The surface this binder covered, on a nucleotidyltransferase family protein from Pseudomonas, combined a helix lined with hydrophobic side chains, a short beta strand and the loops around them. The binder was an 82-residue miniprotein with four strands and a helix.

Target sequence: MNHEAQLKALLAQDRVRMQVLRTVRGLELPDCWVAAGFVRSLVWDHLHQRNADAPYHSATDAMTCWPETATAVGVRLGGDDEIEVAAPLGLDDLFSLVVRPTERFRTEKYALFSDRVQSKRWQEIWPELIVVTA

Starting binder: GPPVRYIDLVPRFPILGFTVELVMVLEVDEETLSVRADRDRSRVFLAEEDPEEDATPEERAEIDAKGASIIDSASTVPPPQQ

Folding the sequences together gives this model.
């Protein structure tokens, strides 16, 4: 199974997200990617069989480090209308419904990771998520 | 009411040599695909990758102004023709 190809297919079928990618491309920002909840919620909604009536998701706070491996996934629309994917920590946790802290958040910032999982109410939104500590 | 989808995203890019995080909150009408930026919930941050580096007040003002202009520009992008 090719998770990158699967992500691109999910994006291509999502009219609203594609319009956002076109809007962001039109801003002509250097080295700009759309990431975090934009990507994560698309995949987790799909894995919970939610297409037409997916819940609205709130704004996220700015982060200088990615707290979860599944959050560290960026997408953008190239000038050739091809979807580009950047996943420095891979796509496996994202597609396996795994909420895993990145190394810094596992060690130095675990309380922030734990508080974030609780306050975002991810397991209420996506009940099949598996939260791990390692 | 009409279907509207809120999308939040955090692009990161350089302004004046600083890494800027732009929290953009976009309201997207699911029927027309029109996009409107929510300026009240959108934010301009400096990434804290080196806590000893600070922008001067003049640099911060320019970063804030450019960030706000970018956020507003999202509302002016026309919908696709197809």
């Amino acid at each position: 199974m090719n998770h990158e190809a699967q992500l691109k297919a999910l994006l291509a079928q999502d009219r609203v997200r594609m319009q956002v990618l076109r809007t962001v491309r039109g801003l002509e920002l250097p080295d700009c990617w759309v990431a975090a909840g934009f990507v994560r919620s698309l995949v987790w909604d799909h894995l919970h069989q939610r297409n037409a009536d997916a819940p609205y998701h709130s704004a996220t706070d700015a982060m200088t480090c990615w707290p979860e491996t599944a959050t560290a996934v960026g997408v953008r629309l190239g000038g050739d209308d091809e979807i580009e994917v950047a996943a420095p920590l891979g796509l496996d946790d994202l597609f396996s419904l795994v909420v895993r802290p990145t190394e810094r958040f596992r060690t130095e910032k675990y309380a922030l990771f734990s508080d974030r999982v609780q306050s975002k109410r991810w397991q209420e939104i996506w009940p099949e998520l598996i939260v791990v500590t390692a | 009411g009409p279907p509207v989808r809120y999308i939040d995203l955090v692009p990161r890019f350089p302004i004046l040599g600083f890494t800027v995080e732009l929290v953009m909150v976009l309201e997207v009408d699911e029927e027309t695909l029109s996009v409107r930026a929510d300026r009240d919930r959108s934010r301009v941050f400096l990434a804290e990758e080196d806590p000893e580096e600070d922008a001067t007040p003049e640099e911060r003002a320019e970063i804030d102004a450019k960030g706000a202009s970018i956020i507003d520009s999202a509302s002016t992008v026309p919908p696709p023709q197809q």

All structures and binding effects described here were computed, and none was tested by experiment.

At the start, the binder's first strand ran across the site, with Arg5 forming a salt bridge to the target's Asp14, and Ile7 and Leu9 resting against target valines. Each round applied a few swaps to the parent, meaning the best design so far.

Round 1 put leucine in place of Tyr6, isoleucine in place of Phe13 and alanine in place of Glu30, and predicted binding stayed about the same. Ile13 kept the target's Leu29 but let go of Pro30, while Ala30 lost a backbone hydrogen bond to the target's Arg15. Position 6 only grazed the surface either way. The starting design remained the parent.

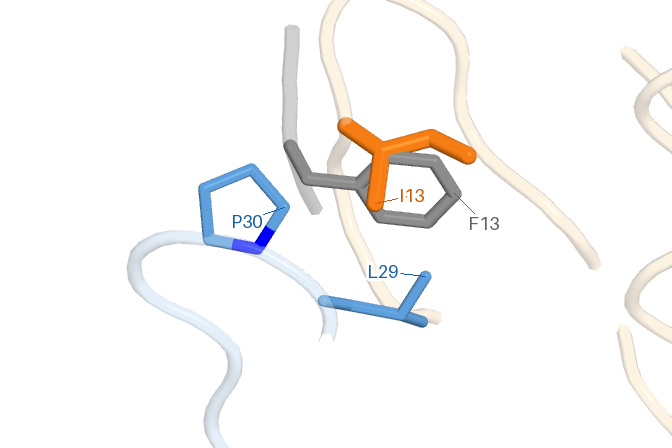
Isoleucine (new, orange) in place of Phe13 (old, gray), beside the target's Leu29 and Pro30 (blue). Throughout, dashed lines are the polar contacts of just the one model drawn; the text counts only contacts that most of the models share.

Round 2 tried leucine in place of both Pro11 and Ala74, for a predicted gain. Pro11 had rested on the target's Cys32, whereas Leu11 also reached Val24 and Val34. On the binder's helix, Leu74 settled against the target's Leu27. Backbone hydrogen bonds also appeared from binder Val10 and Arg12 to target Ala35 and Trp33. Proline fits strands poorly, so removing it may have allowed this pairing. Both swaps were kept.

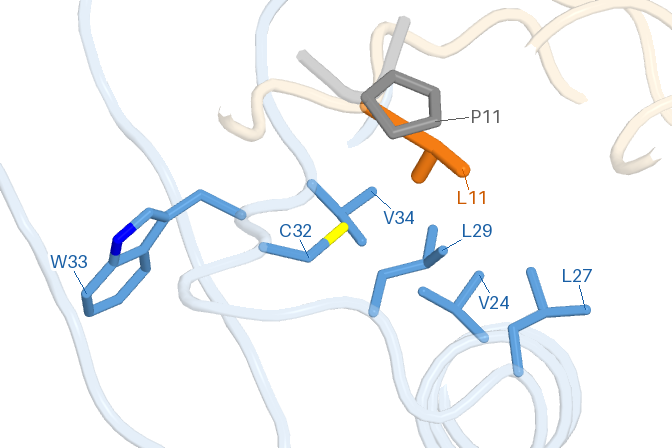
Leucine in place of Pro11, with the target's Val24, Cys32 and Val34.

With valine in place of both Leu11 and Pro14, and tyrosine in place of Ile70, round 3 ranked lower and was dropped. The shorter Val11 held the target's Val24 but lost Cys32 and Val34, and Tyr70 lost the target's Leu27. A new backbone hydrogen bond from Val14 to the target's Pro30 apparently did not make up for the thinner packing.

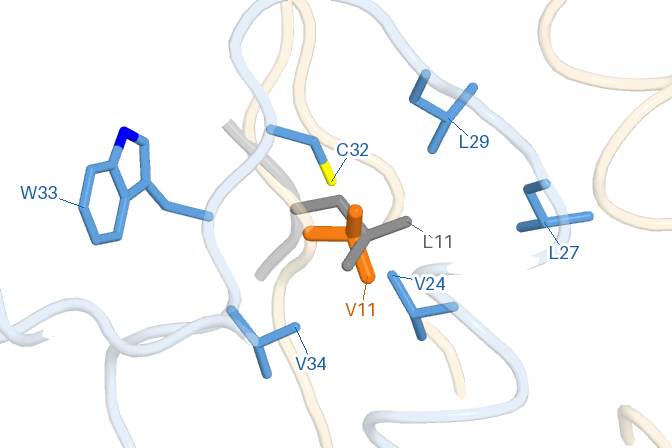
Valine in place of Leu11, near the target's Val24, Cys32 and Val34.

Round 4 brought asparagine in place of Pro3, glutamate in place of Asp8 and methionine in place of Val35. The modelled interaction got stronger, and this became the parent. On the third strand, Met35 stretched along the target helix to Gln19, Val20 and Thr23, where valine had reached only Thr23. That is a plausible source of the gain, though not an isolated one: Asn3 made no lasting contact, and Glu8 sat near the like charge of the target's Asp61.

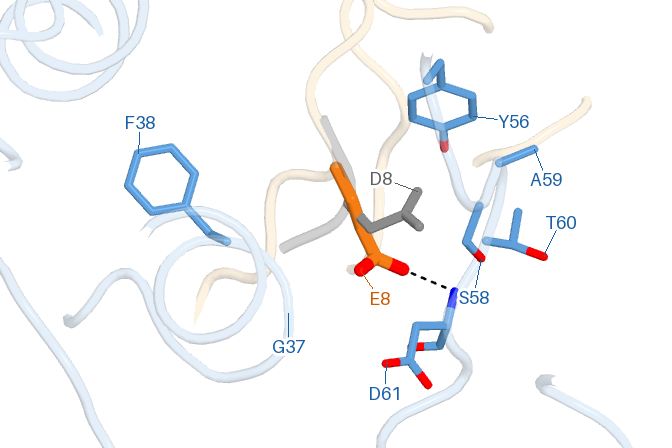
Glutamate in place of Asp8, with the target's Gly37, Phe38 and Asp61.

In round 5, glutamine in place of Val25 and phenylalanine in place of Val28, both on the second strand, were predicted to impair binding. Phe28 spread from the target's Val16 onto Gln19 and Val20, but binder Ile7 came away from target Val16 and Arg17, suggesting that the ring crowded its neighbour. Gln25 only brushed the target. Neither swap was kept.

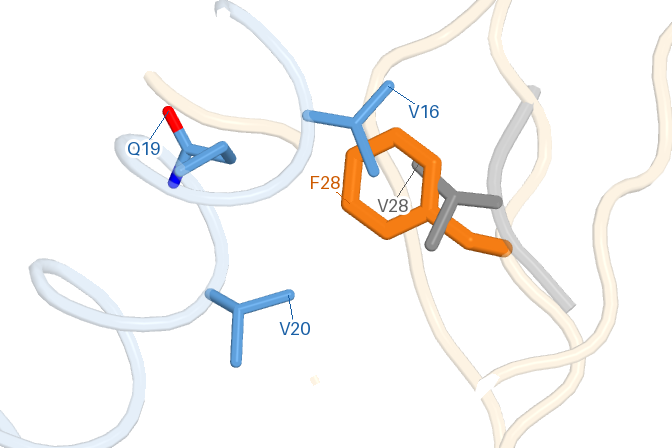
Phenylalanine in place of Val28, beside the target's Val16, Gln19 and Val20.

Round 6 combined glycine in place of Ile7, glutamate in place of Val28 and isoleucine in place of Met35. The predicted loss was large, and the parent stayed. The variant could not be placed reliably, so its contacts were unknown. All three original residues had touched the target helix, where removing a side chain and adding a charge beside Val16 would be expected to hurt.

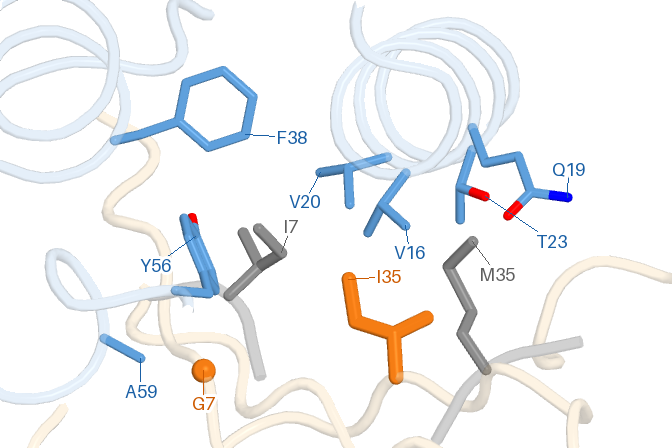
Glycine in place of Ile7 and isoleucine in place of Met35, with the target's Val16, Val20, Thr23 and Phe38.

Isoleucine in place of Glu48 and tryptophan in place of Glu49 left the ranking essentially unchanged in round 7. Position 48 gave up a backbone hydrogen bond to the target's Thr64, and position 49 still only skimmed the target's Arg104. Extra hydrophobic bulk found little to hold in this binder loop, and it was not carried forward.

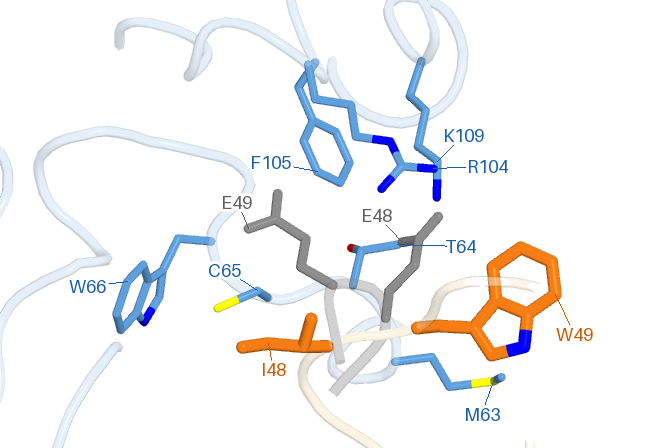
Isoleucine in place of Glu48 and tryptophan in place of Glu49, near the target's Met63, Thr64 and Arg104.

Round 8 used asparagine in place of Tyr6, tyrosine in place of Ile7 and tryptophan in place of Leu33, and the modelled interaction got weaker. On the target side, Tyr56 loosened from position 6, Arg17 and Phe38 from position 7, and Val16 from position 33. The binder's Arg5 also lost its salt bridge. With losses so widespread, no single swap could be blamed, and all were dropped.

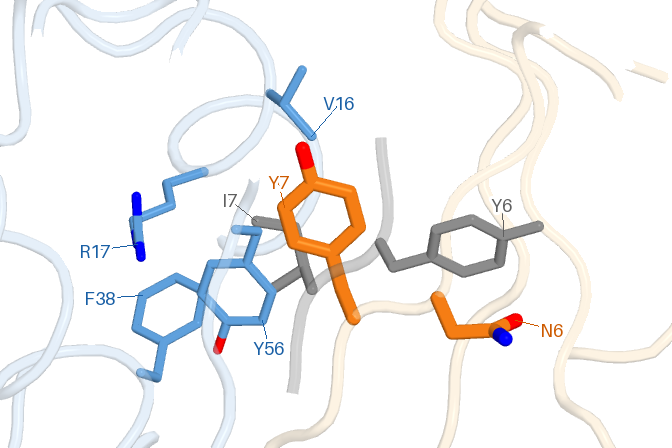
Tyrosine in place of Ile7 and asparagine in place of Tyr6, with the target's Val16, Arg17, Phe38 and Tyr56.

Round 9, with histidine in place of Arg5 and asparagine in place of Met35, ranked far lower and was discarded. No dependable bound arrangement emerged. Histidine, shorter and mostly neutral, probably could not replace the salt bridge to the target's Asp14, and small, polar asparagine seemed a poor substitute for methionine along the target helix.

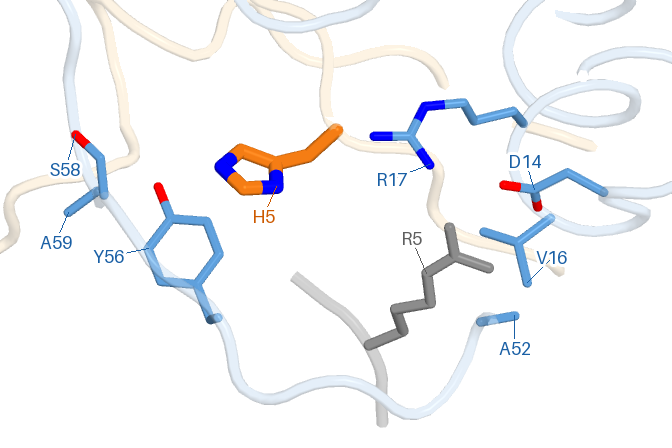
Histidine in place of Arg5, overlaid on the parent's pose near the target's Asp14, Val16 and Arg17.

Glutamine in place of Glu31 and valine in place of Leu74 gave a predicted loss in round 10. Position 31 had hardly engaged the target, and Val74 still met the target's Leu27, so the local contacts explained little. Farther off, binder Leu9 lost the target's Val20 and Val24. The parent was retained.

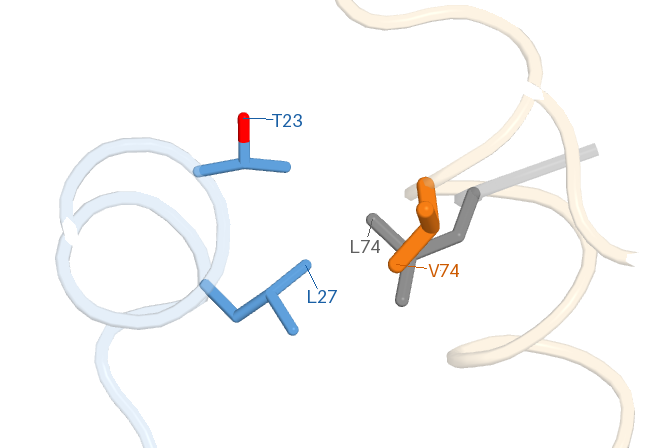
Valine in place of Leu74, beside the target's Thr23 and Leu27.

Round 11 introduced phenylalanine in place of Ile7 and methionine in place of both Leu9 and Ile15, a set predicted to improve binding. Phe7 added the target's Val20 to the existing contacts, Met9 traded the target's Val24 for Phe38, and Met15 made no steady contact. Binder Glu8 gained backbone hydrogen bonds to target Gly37 and Phe38, plus a salt bridge to Lys120. Its new neighbours may have seated the strand more snugly. All three swaps went into the parent.

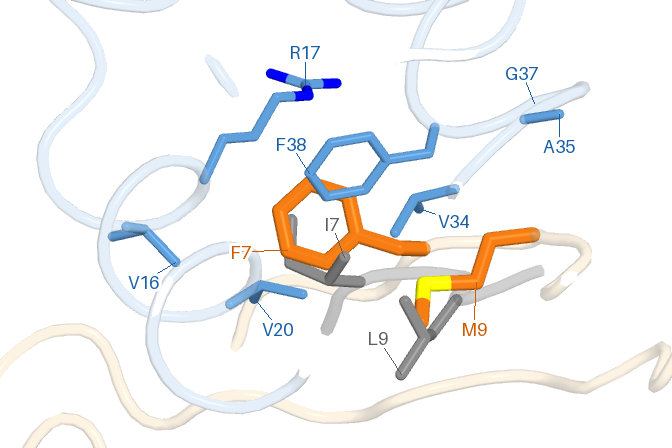
Methionine in place of Leu9 and phenylalanine in place of Ile7, with the target's Val16, Val20, Val34 and Phe38.

In round 12, aspartate in place of Glu8, threonine in place of Val10 and arginine in place of Phe45 made the modelled interaction much weaker. Positions 8 and 10 lost their backbone hydrogen bonds, and the salt bridge to the target's Lys120 vanished. On the fourth strand, Phe45 had covered the target's Asp61, Ala62 and Met63, but arginine found no stable partner, even with an acid in that loop. None was kept.

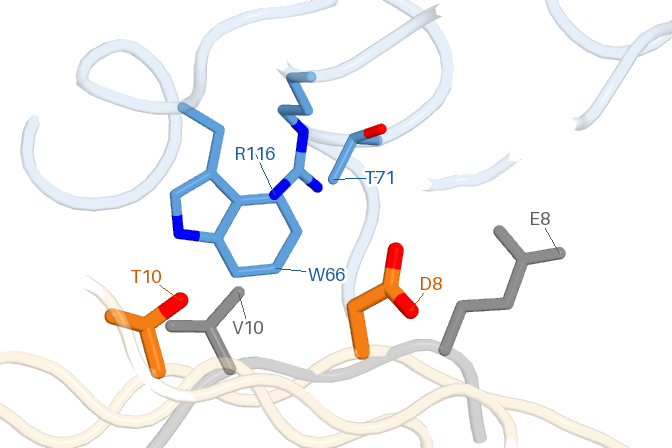
Aspartate in place of Glu8 and threonine in place of Val10, with the parent overlaid on the new pose near the target's Trp66, Thr71 and Arg116.

Round 13 tested phenylalanine in place of Leu11, glycine in place of Pro14 and histidine in place of Phe45. It ranked far below the parent, which stood. Phe11 lost the target's Cys32, Gly14 gave up proline's packing against target Pro30 and Asp31, and His45 exchanged target Asp61 and Met63 for Thr64. Several poorer fits may have added up.

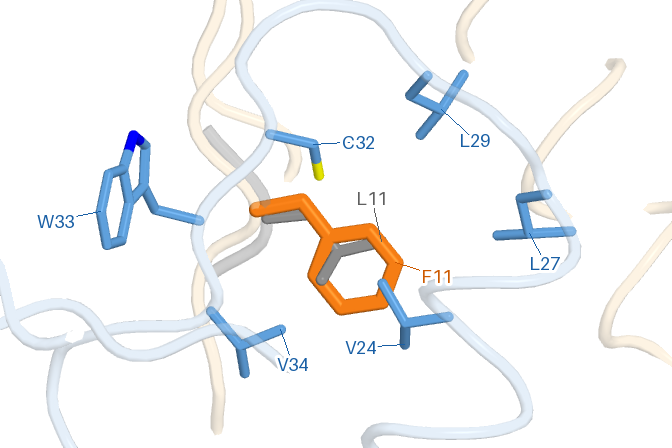
Phenylalanine in place of Leu11, with the target's Val24, Cys32 and Val34.

Alanine in place of Val25 and glutamine in place of Phe45 produced a large predicted loss in round 14 and were set aside. The target's Tyr56 lost both binder position 25 and Tyr6, while Gln45 rested only on the target's Thr64. Every polar replacement for Phe45 had fared badly, suggesting that this target loop suited a hydrophobic ring, although other swaps always came along.

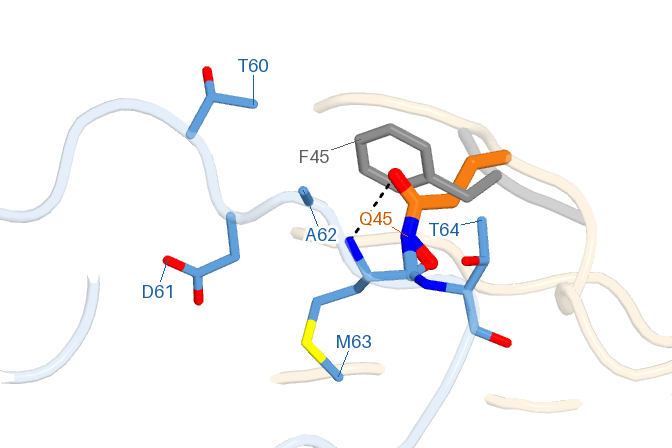
Glutamine in place of Phe45, beside the target loop from Thr60 to Thr64.

Round 15 put leucine in place of Phe13 and glutamine in place of Val28, which was predicted to impair binding severely. Leu13 preserved the contacts with target Leu29 and Cys32, but Gln28 left the target's Val16, the binder shifted, and its Arg5 salt bridge broke. A polar residue at 28 may have unsettled that end of the interface. The parent was unchanged.

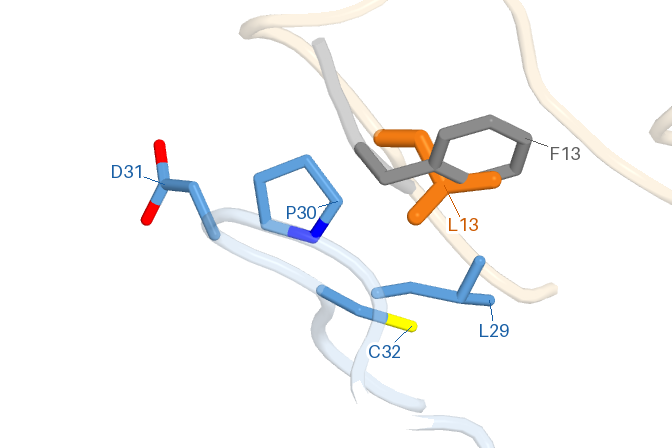
Leucine in place of Phe13, with the target's Leu29, Pro30, Asp31 and Cys32.

With lysine in place of Leu11, methionine in place of Leu33 and isoleucine in place of Leu74, round 16 ranked much lower and was dropped. Its position on the target was too uncertain to read contacts from. Lysine was the likeliest cause, since it put a charge where leucine had nestled among the target's Val24, Cys32 and Val34.

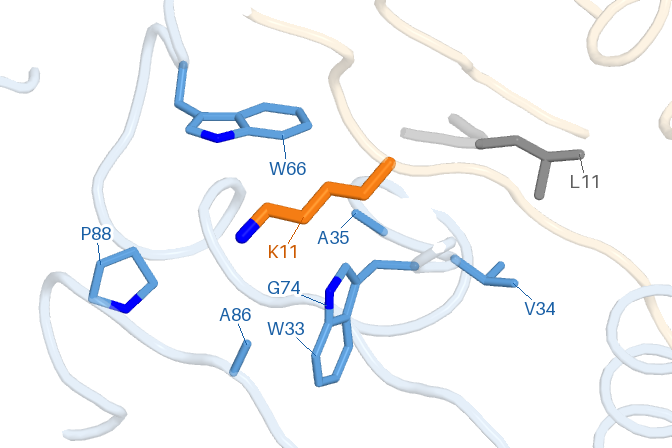
Lysine in place of Leu11, overlaid on the parent's pose near the target's Trp33, Val34 and Ala35.

Round 17 tried methionine in place of Glu8, arginine in place of Glu30 and alanine in place of Leu33, for a steep predicted loss. Met8 kept the backbone bonds to target Gly37 and Phe38 and reached Asp61 through Met63, but could not pair with Lys120. Arg30 added the target's Asp53, while Ala33 lost the target's Val16. The new packing apparently could not offset the missing charge pair and helix contact, so the parent stayed.

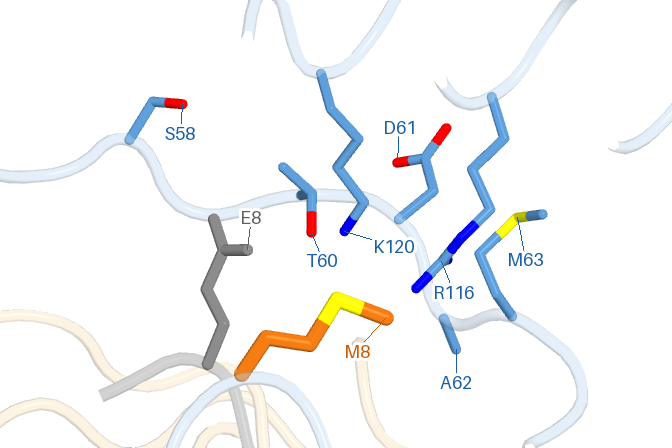
Methionine in place of Glu8, with the target's Asp61, Ala62, Met63 and Lys120.

The best design overall came from round 11 and ranked far above the start. It carried Leu11 and Leu74 from round 2, Asn3, Glu8 and Met35 from round 4, and its own Phe7, Met9 and Met15.

Final binder: GPNVRYFEMVLRFPMLGFTVELVMVLEVDEETLSMRADRDRSRVFLAEEDPEEDATPEERAEIDAKGASIIDSLSTVPPPQQ

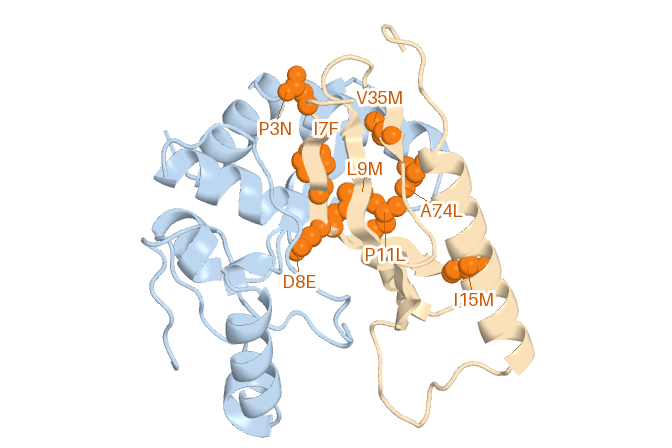
The whole final complex, with the target in pale blue, the binder in pale orange and side chains that differ from the start as orange spheres.

The predictions favored a binder whose first strand bonded to the target backbone through positions 8, 10 and 12, with sizeable hydrophobic side chains in between. Phe7 and Met9 covered the target's Val20 and Phe38, and Leu11 fitted among target Val24, Cys32 and Val34, where designs with proline, valine, phenylalanine or lysine all ranked lower. Around that strand, the models favored nonpolar binder residues along the target helix (Val28, Leu33, Met35 and Leu74), Phe45 against the target's Asp61 to Met63 loop, and Arg5 and Glu8 opposite the target's Asp14 and Lys120.

Because swaps always came in groups, each preference remained an inference. Taken together, the predictions argued against polar or charged side chains at binder positions 11, 28, 35 and 45, against cutting back 7 or 33, and against giving up either salt bridge.